# Fitting a minibinder to an Alicyclobacillus DUF402 protein

The surface covered by this binder ran from a patch of strands and loops, past a tryptophan, to an aromatic region beside a helix. It belonged to a DUF402 domain-containing protein from Alicyclobacillus, and the binder was a helical minibinder of 73 residues.

Target sequence: MNIVSIHADGAPHRRWTGVLPTASPGAYVVPPGALVHEASGGTWASDYPVVAFFWPKVYFQVFMLLKENVTDYYCNMITPALIARDVTYIDLDLDVTVMDGQIDVVDEQEFRARQFAYPAAWRSGAQQASQWLVQQAQAKTGIFHPATGERWRTWLSSVLD

Starting binder: MTEEEKAEKSLEKLRKMVKEGASKSVLLSFIEDIYERFDNEKIIFALLKINSLLVAEGEDSEEEYREAFGYKN

Structure prediction before any mutation:
Amino acid sequence: MNIVSIHADGAPHRRWTGVLPTASPGAYVVPPGALVHEASGGTWASDYPVVAFFWPKVYFQVFMLLKENVTDYYCNMITPALIARDVTYIDLDLDVTVMDGQIDVVDEQEFRARQFAYPAAWRSGAQQASQWLVQQAQAKTGIFHPATGERWRTWLSSVLD
Amino acid sequence: MTEEEKAEKSLEKLRKMVKEGASKSVLLSFIEDIYERFDNEKIIFALLKINSLLVAEGEDSEEEYREAFGYKN
Repeated sequence: MNIVSIHADGAPHRRWTGVLPTASPGAYVVPPGALVHEASGGTWASDYPVVAFFWPKVYFQVFMLLKENVTDYYCNMITPALIARDVTYIDLDLDVTVMDGQIDVVDEQEFRARQFAYPAAWRSGAQQASQWLVQQAQAKTGIFHPATGERWRTWLSSVLD
Repeated sequence: MTEEEKAEKSLEKLRKMVKEGASKSVLLSFIEDIYERFDNEKIIFALLKINSLLVAEGEDSEEEYREAFGYKN
């Protein structure tokens, strides 16, 4: 299956291919080496597994990056995804990252420059979601709890071999 | 009709249903039906936009965020 991201203006953005569903609702695996196609023409792949999490009523999603010695996170502010055979969403150009324990809000200036072209619901939804994610990352709760990452790492090592 | 024309008519009907005040559950179900039937980027973008506005209208974010992080199992 694919994960498909669209720019806020409707232009194509990115497509993750070779994505695997899991028994956990809203959780999908991007295996090491799975191709990601940029609409700009680039193709790349991670050499580590990624778990992509989607929730139907929130303005964010989370990529859990299961690197060899650390679990990192890349969280996109998005419109609520549509999920069937593929996952599709609009990227709102605001990100929260947790890299080596460092929490950052990425592209905030670009979001502020573009936000008045968005519906008010997108602007407020993205802002609320990013603030909430920063709080959860600071507290290491839920998806950001170390045990959650280790549970997924253990499960993936048993199924990907 | 072509698949593109069918998709455009379905989207036109959805937009009319929104203007006429159809219930959220009816609108969300119809969005899901269109999304499953058509692989057209312009139609999908329009569906995502309409869906996002319906989700934002009157939704309680606190309980939604707790569910997203698994506070209630």

All structures and changes in binding came from computation, not from measurement. Each variant was made from the best design so far, called the template, and compared with it. Mutated residues always belong to the binder, and the residues they touch belong to the target.

## Helix 3 and the edges of the site

The first variant changed glutamate 41 to lysine, lysine 49 to isoleucine, tyrosine 65 to lysine and tyrosine 71 to leucine. Glu41 had grazed Pro12 and Arg15, Lys49 had rested on Trp122, and Tyr71 had brushed Gln136. Tyr65, in helix 4, had lain against Val58, Phe60, Ala129 and Trp132 and hydrogen-bonded to the Ala129 backbone. The predicted effect was neutral, and the template stayed. Ile49 still met Trp122, and Lys65 lost only Ala129, suggesting that aliphatic carbons could cover these surfaces.

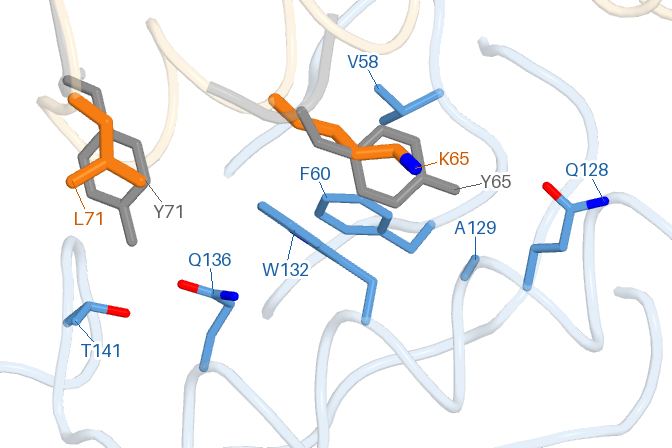
Tyrosine 65 to lysine and tyrosine 71 to leucine near Phe60, Trp132 and Gln136, with old side chains gray, new ones orange and target residues blue. In every panel, a dashed line is a polar contact in that particular model; a bond that most other predictions lack is treated as absent in the text.

Next came phenylalanine 45 to tyrosine, leucine 48 to methionine, lysine 49 to arginine and alanine 68 to glutamine. In helix 3, Phe45 had covered Ile6, Ala8, Asp9, Gly10 and Ile90, Leu48 had nestled among Leu82, Thr88, Tyr89 and Ile90, and Lys49 had met Trp122. Ala68, in helix 4, had touched Trp55. The modelled interface deteriorated sharply. Yet the old contacts survived, and Tyr45 added a hydrogen bond to the Ala8 backbone, so the contacts did not explain the loss.

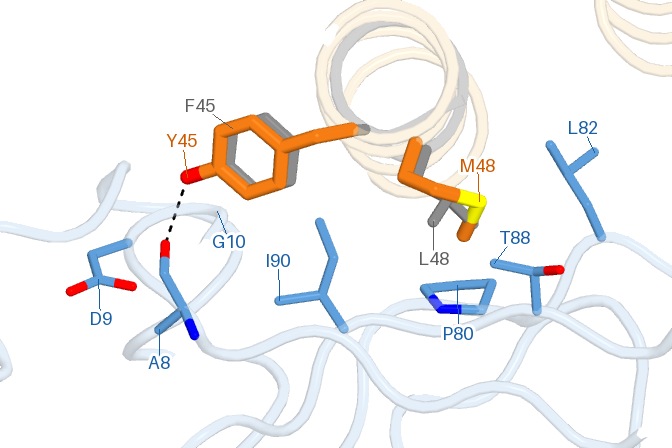
Phenylalanine 45 to tyrosine and leucine 48 to methionine beside Ala8, Leu82 and Ile90.

Glutamate 41 to aspartate was paired with leucine 47 to methionine, at positions that had only skimmed Pro12 and Arg15, and Leu82, respectively. This was predicted to be highly damaging. Asp41 made no lasting contact, and the binder's Tyr35 lost its hydrogen bond to the Leu82 backbone, changes that seemed too small to account for it.

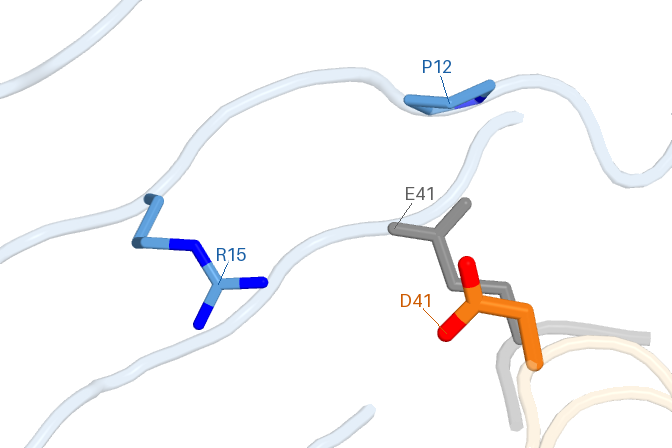
Glutamate 41 to aspartate near Pro12 and Arg15.

Another variant took isoleucine 44 to methionine and tyrosine 71 to tryptophan. Ile44 had leaned on Thr88, and Tyr71 had brushed Gln136. Expected affinity was essentially unchanged, so the template was retained. Met44 also reached Ile6, but the binder's Phe45 exchanged Ile6 for Trp122, perhaps an even trade. Trp71 merely grazed Gly142.

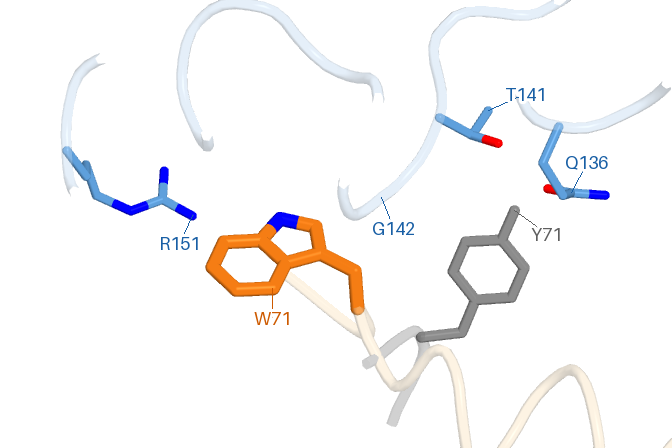
Tyrosine 71 to tryptophan near Gln136 and Gly142.

Leucine 48 to aspartate altered the residue seated among Leu82, Thr88, Tyr89 and Ile90, while glutamate 67 to leucine altered one with no lasting contact. The predicted effect was strongly negative. Asp48 hydrogen-bonded to Thr88 but lost Tyr89. That bond probably could not repay the cost of stripping water from a carboxylate in such a greasy spot.

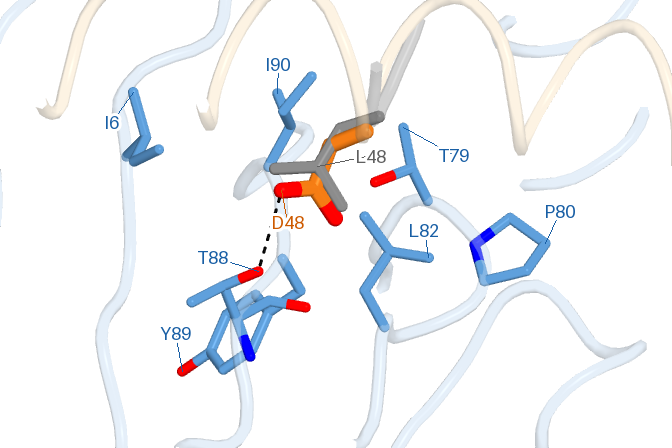
Leucine 48 to aspartate among Leu82, Thr88, Tyr89 and Ile90.

## Around the target's Tyr59 and Trp122

One variant combined tyrosine 35 to leucine, glutamate 41 to aspartate, serine 52 to alanine and tyrosine 65 to arginine. Tyr35, in helix 2, had spanned Leu82 to Ala84 and hydrogen-bonded to Thr88 and the Leu82 and Asp86 backbones. Ser52, in helix 3, had touched Thr79, bonded to Trp122 and, through its backbone, bonded to Tyr59. Glu41 had been near Arg15, and Tyr65 against Phe60 and Trp132. The set was expected to reduce affinity. Leu35 and Ala52 made none of those hydrogen bonds, a plausible cause, though Arg65 also lost Ala129.

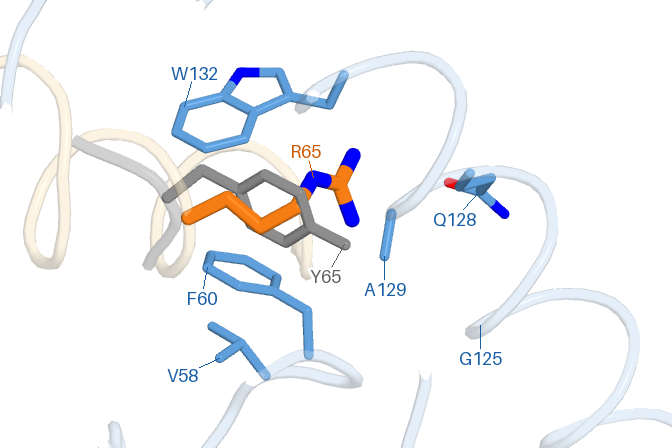
Tyrosine 65 to arginine beside Val58, Phe60 and Trp132.

Glutamate 36 to aspartate, at the fringe near Ala84, accompanied serine 52 to glycine, at the residue linking Tyr59, Thr79 and Trp122. The modelled interface deteriorated. Gly52 kept only the backbone bond to Tyr59. Losing the hydroxyl may have mattered, and glycine also tends to loosen helices.

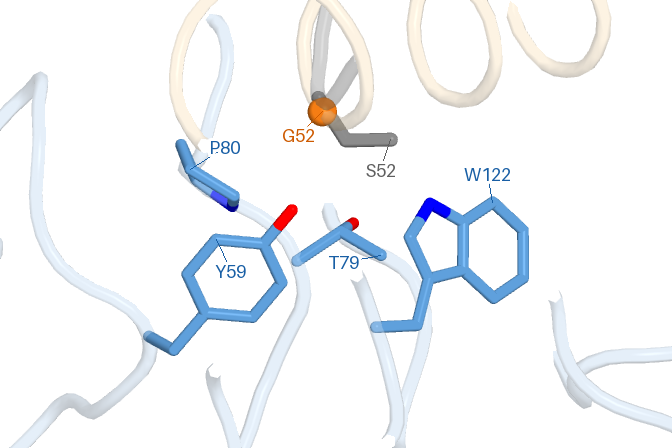
Serine 52 to glycine beside Tyr59, Thr79 and Trp122.

Serine 52 to tryptophan came with phenylalanine 69 to serine. Ser52 had bonded to Tyr59 and Trp122, while Phe69, in helix 4, had sat among Phe60, Leu133, Gln136, Gly142, Ile143 and Phe144. The pair was predicted to be damaging. Trp52 spread over Tyr59, Pro80, Pro119 and Trp122 but lost the Trp122 bond. Ser69 only touched Trp132 and made a backbone bond with Gly142, probably leaving a hydrophobic pocket unfilled.

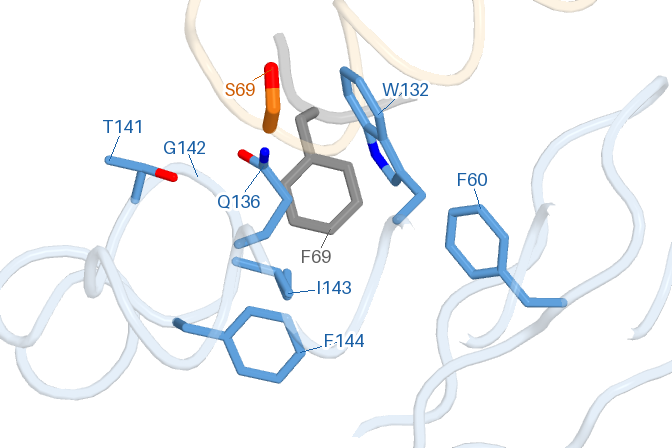
Phenylalanine 69 to serine near Phe60, Trp132 and Phe144.

The following variant changed isoleucine 44 to lysine, phenylalanine 45 to alanine, alanine 68 to proline and phenylalanine 69 to tyrosine. The old residues had touched Thr88, the Ile6 patch, Trp55 and the Phe60 pocket, respectively. The predicted effect was severely negative. No reliable binding arrangement emerged, so explanations were speculative: alanine removed a large ring, and proline could have distorted helix 4.

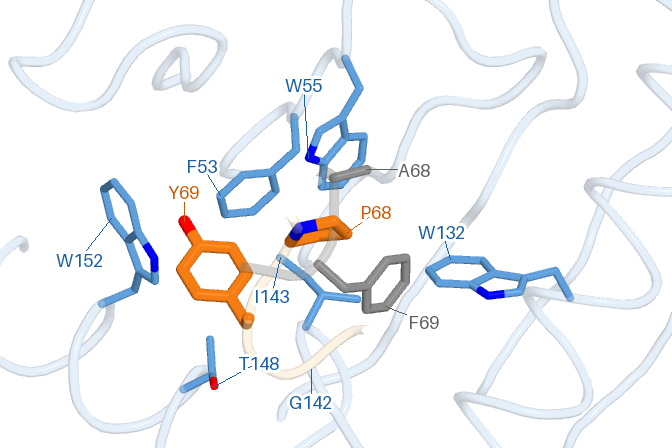
Phenylalanine 69 to tyrosine and alanine 68 to proline with the target's Trp55, Trp132 and Ile143.

## Helix 4 and the central hydrophobic patch

Leucine 28 to phenylalanine, in helix 2, was tested with tyrosine 65 to glutamine. Leu28 had lacked a lasting contact, whereas Tyr65 had covered Val58, Phe60, Ala129 and Trp132. The modelled interface improved, and this variant became the template. Phe28 reached Lys57, while Gln65 kept only Val58. The new ring may have helped, or the slimmer residue may have let helix 4 settle, but neither mutation was tested alone.

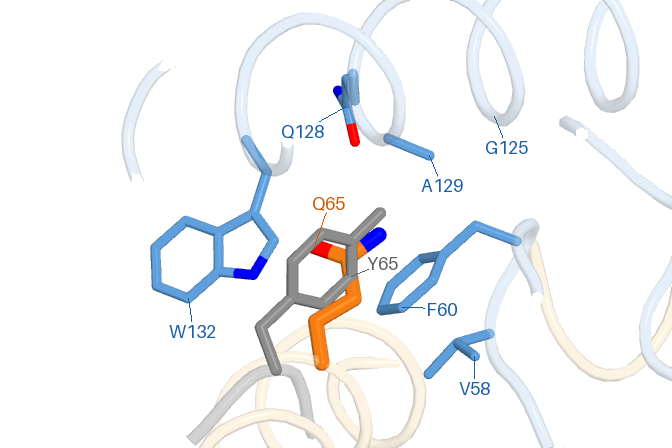
Tyrosine 65 to glutamine near Val58, Phe60 and Trp132.

On that template, leucine 48 to methionine was joined by tyrosine 71 to aspartate. Leu48 had filled the space by Leu82 and Ile90, and Tyr71 had held no stable contact. These mutations were expected to reduce affinity. Met48 kept leucine's partners and added Ile6, while Asp71 stayed unengaged. The contacts offered no explanation, although flexible methionine may have fitted less well than branched leucine.

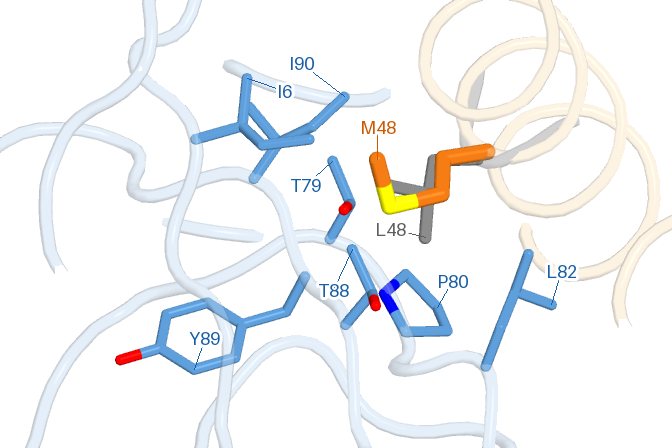
Leucine 48 to methionine among Ile6, Leu82 and Ile90.

Then came glutamate 32 to aspartate, isoleucine 44 to asparagine, glutamate 59 to glycine and serine 61 to glutamine. Glu32 and Glu59 had made no lasting contacts, Ile44 had leaned on Thr88, and Ser61 in this template had only grazed Lys57. The combination was predicted to be advantageous and was carried forward as the template. Gln61, in helix 4, lay against Gly125 and Gln128 and hydrogen-bonded to the Gly125 backbone, while Asp32 and Asn44 only brushed the target. Glutamine's longer reach was a plausible contributor, though it was not isolated.

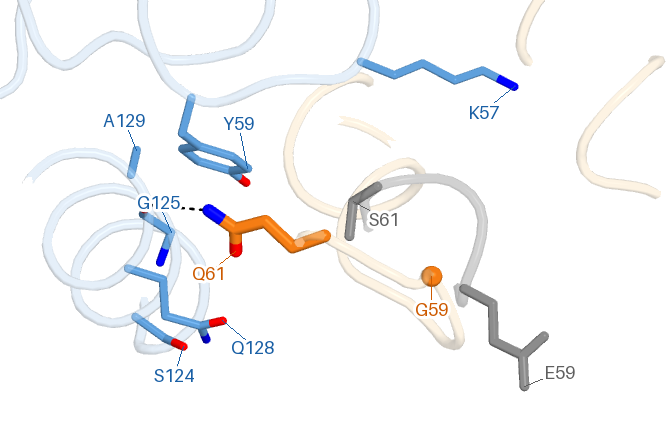
Serine 61 to glutamine and glutamate 59 to glycine near Lys57, Gly125 and Gln128.

Phenylalanine 45 to leucine and leucine 48 to lysine replaced neighbors that together had covered Ile6, Leu82, Tyr89, Ile90 and Trp122. A large reduction in affinity was predicted. The variant could not be placed reliably on the target, perhaps because it both shrank a hydrophobic side chain and put a charge beside it.

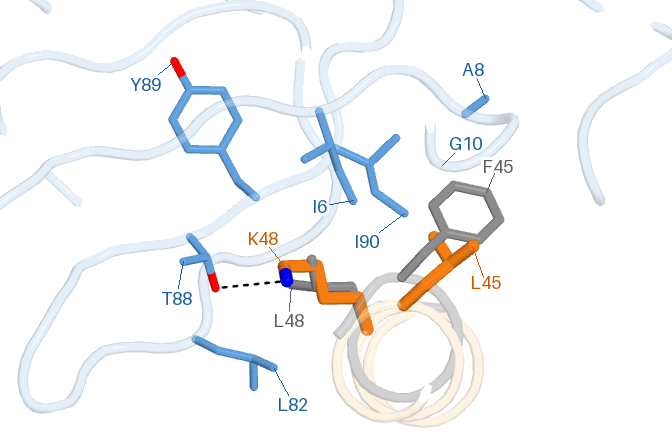
Leucine 48 to lysine and phenylalanine 45 to leucine near Ile6, Leu82 and Ile90.

Glutamine 61 to methionine was combined with glutamine 65 to tyrosine. Gln61 had bonded to Gly125, and Gln65 had by now rested on Phe60 and Trp132. The predicted effect was negative. Met61 moved to Tyr59 without a hydrogen bond, while Tyr65 regained broad contact from Val58 to Trp132. That coverage apparently did not offset the lost bond, or the ring was itself a poorer fit.

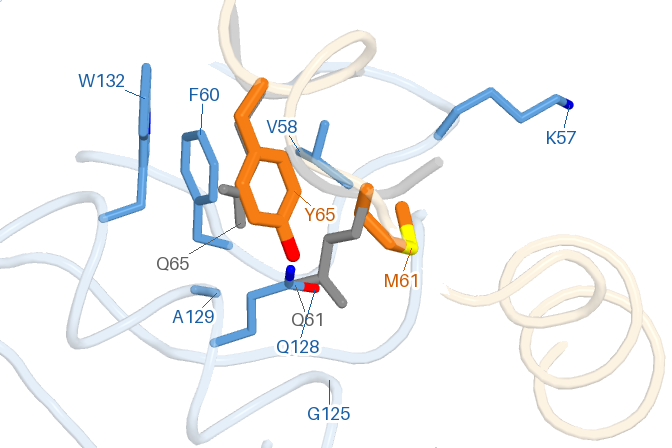
Glutamine 65 to tyrosine and glutamine 61 to methionine near Phe60, Gly125 and Trp132.

## The Phe60 pocket, Trp55 and the face of helix 3

Leucine 53 to tyrosine came with phenylalanine 69 to tyrosine. Leu53 had skimmed Tyr59, Pro119 and Ala121, while Phe69 had sat among Trp55, Phe60, Trp132, Gln136 and Gly142 to Phe144. The modelled interface deteriorated. Tyr53 settled on Pro119, Ala121 and Trp122, and Tyr69 bonded to the Thr141 backbone but lost Phe60 and Phe144. Its hydroxyl may have drawn the ring away from those aromatic partners.

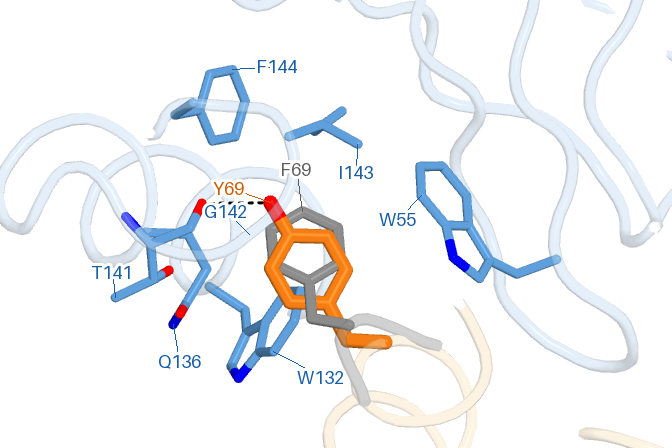
Phenylalanine 69 to tyrosine near Trp132, Thr141 and Phe144.

Glutamate 36 to glutamine and alanine 68 to threonine changed residues that had touched Ala84 and Trp55, the latter also through a backbone hydrogen bond. They were expected to reduce affinity. Those contacts persisted, but the binder's Gln61 lost Gln128 and its Tyr71 lost contacts with Gln136 and Gly142. Threonine, branched and less suited to helices, may have nudged helix 4.

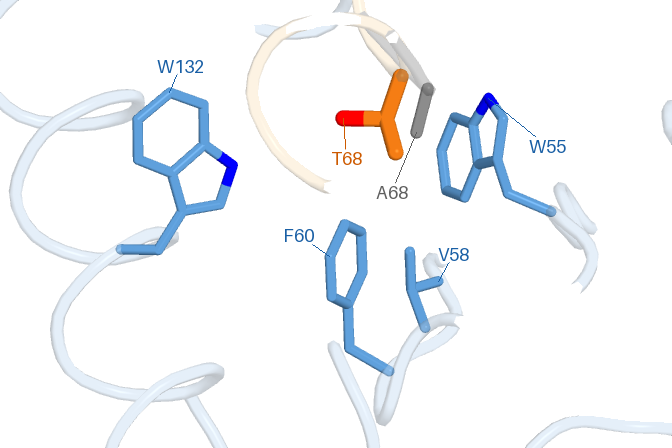
Alanine 68 to threonine beside Trp55.

Serine 52 to arginine was paired with alanine 68 to glycine. Ser52 had fitted among Tyr59, Thr79 and Trp122, and Ala68 against Trp55. This was predicted to be very damaging. With no dependable model of the complex, crowding by arginine and loosening by glycine remained guesses.

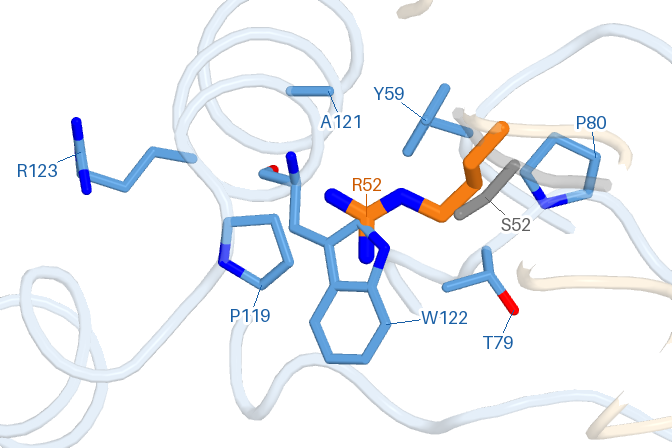
Serine 52 to arginine near Tyr59, Thr79 and Trp122, with the variant laid onto the earlier design's pose.

A broader variant changed phenylalanine 45 to valine, lysine 49 to proline, alanine 56 to valine and phenylalanine 69 to glutamate. The phenylalanines had occupied the Ile6 patch and Phe60 pocket, Lys49 had met Trp122, and Ala56 had grazed Tyr59 and Ala121. The modelled interface deteriorated badly. Val45 kept only Ile6, and Glu69 just brushed Gly142. Losing both rings was the likely cause, possibly compounded by proline within helix 3.

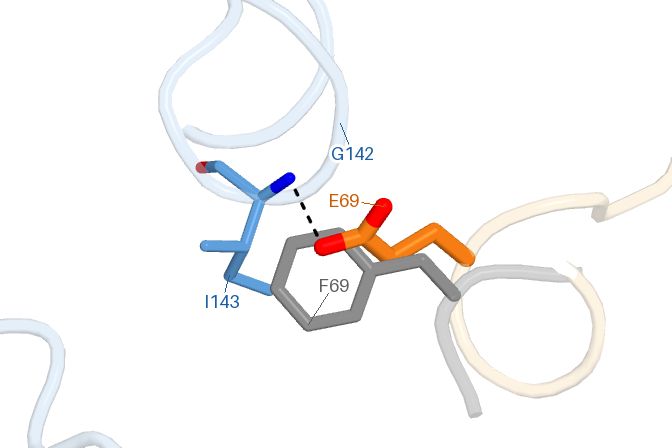
Phenylalanine 69 to glutamate near Gly142 and Ile143, with the old binder laid onto the new pose.

Leucine 48 to phenylalanine accompanied leucine 53 to alanine. Leu48 had touched Ala81, Leu82 and Thr88 to Ile90, while Leu53 had been at the rim near Pro119. The predicted effect was negative. Phe48 lost Ala81, and Ala53 made no lasting contact. The binder's Ile31, Phe45 and Ser52 also lost Leu82, Ile6 and Thr79, respectively, suggesting that the larger ring displaced its neighbors.

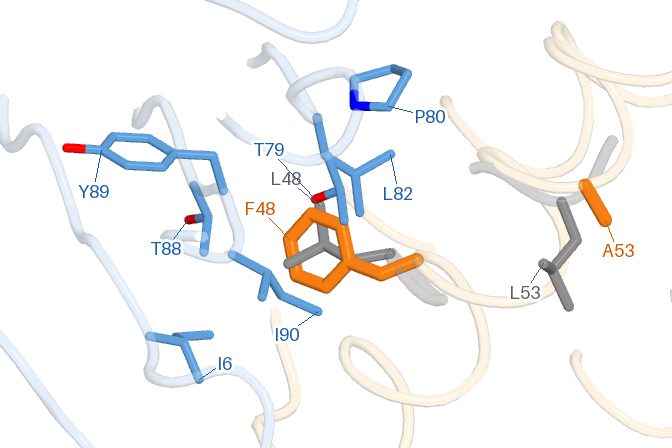
Leucine 48 to phenylalanine and leucine 53 to alanine, shown with Thr79, Leu82 and Ile90.

## What the target wanted from a binder

The best design carried leucine 28 to phenylalanine, glutamate 32 to aspartate, isoleucine 44 to asparagine, glutamate 59 to glycine, serine 61 to glutamine and tyrosine 65 to glutamine. Its interface was modelled with confidence and predicted to be better than the starting one.

Final binder: MTEEEKAEKSLEKLRKMVKEGASKSVLFSFIDDIYERFDNEKINFALLKINSLLVAEGGDQEEEQREAFGYKN

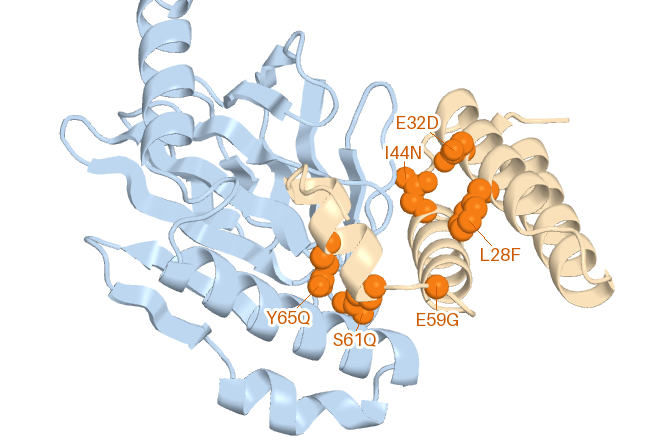
The final complex, with the target pale blue, the binder pale orange and side chains differing from the start as orange spheres.

The predictions favored a hydrophobic core on the binder: Phe45 over the target's Ile6 and Ile90, Leu48 between Leu82 and Tyr89, and Phe69 against Phe60 and Phe144. Every variant replacing one of these fared worse, even with similar side chains, although other mutations always came along.

Around that core, the predictions favored keeping the binder's small Ser52 bonded to Trp122, Ala68 against Trp55, and Tyr35 bonded near Thr88. Glutamines at binder positions 61 and 65 suited the region around the target's Gly125 and Trp132, and position 44 accepted varied chemistry. They argued against charges, added hydroxyls or size changes in the core, and against proline or glycine within the contacting helices. Extra contacts alone did not reliably improve predicted affinity.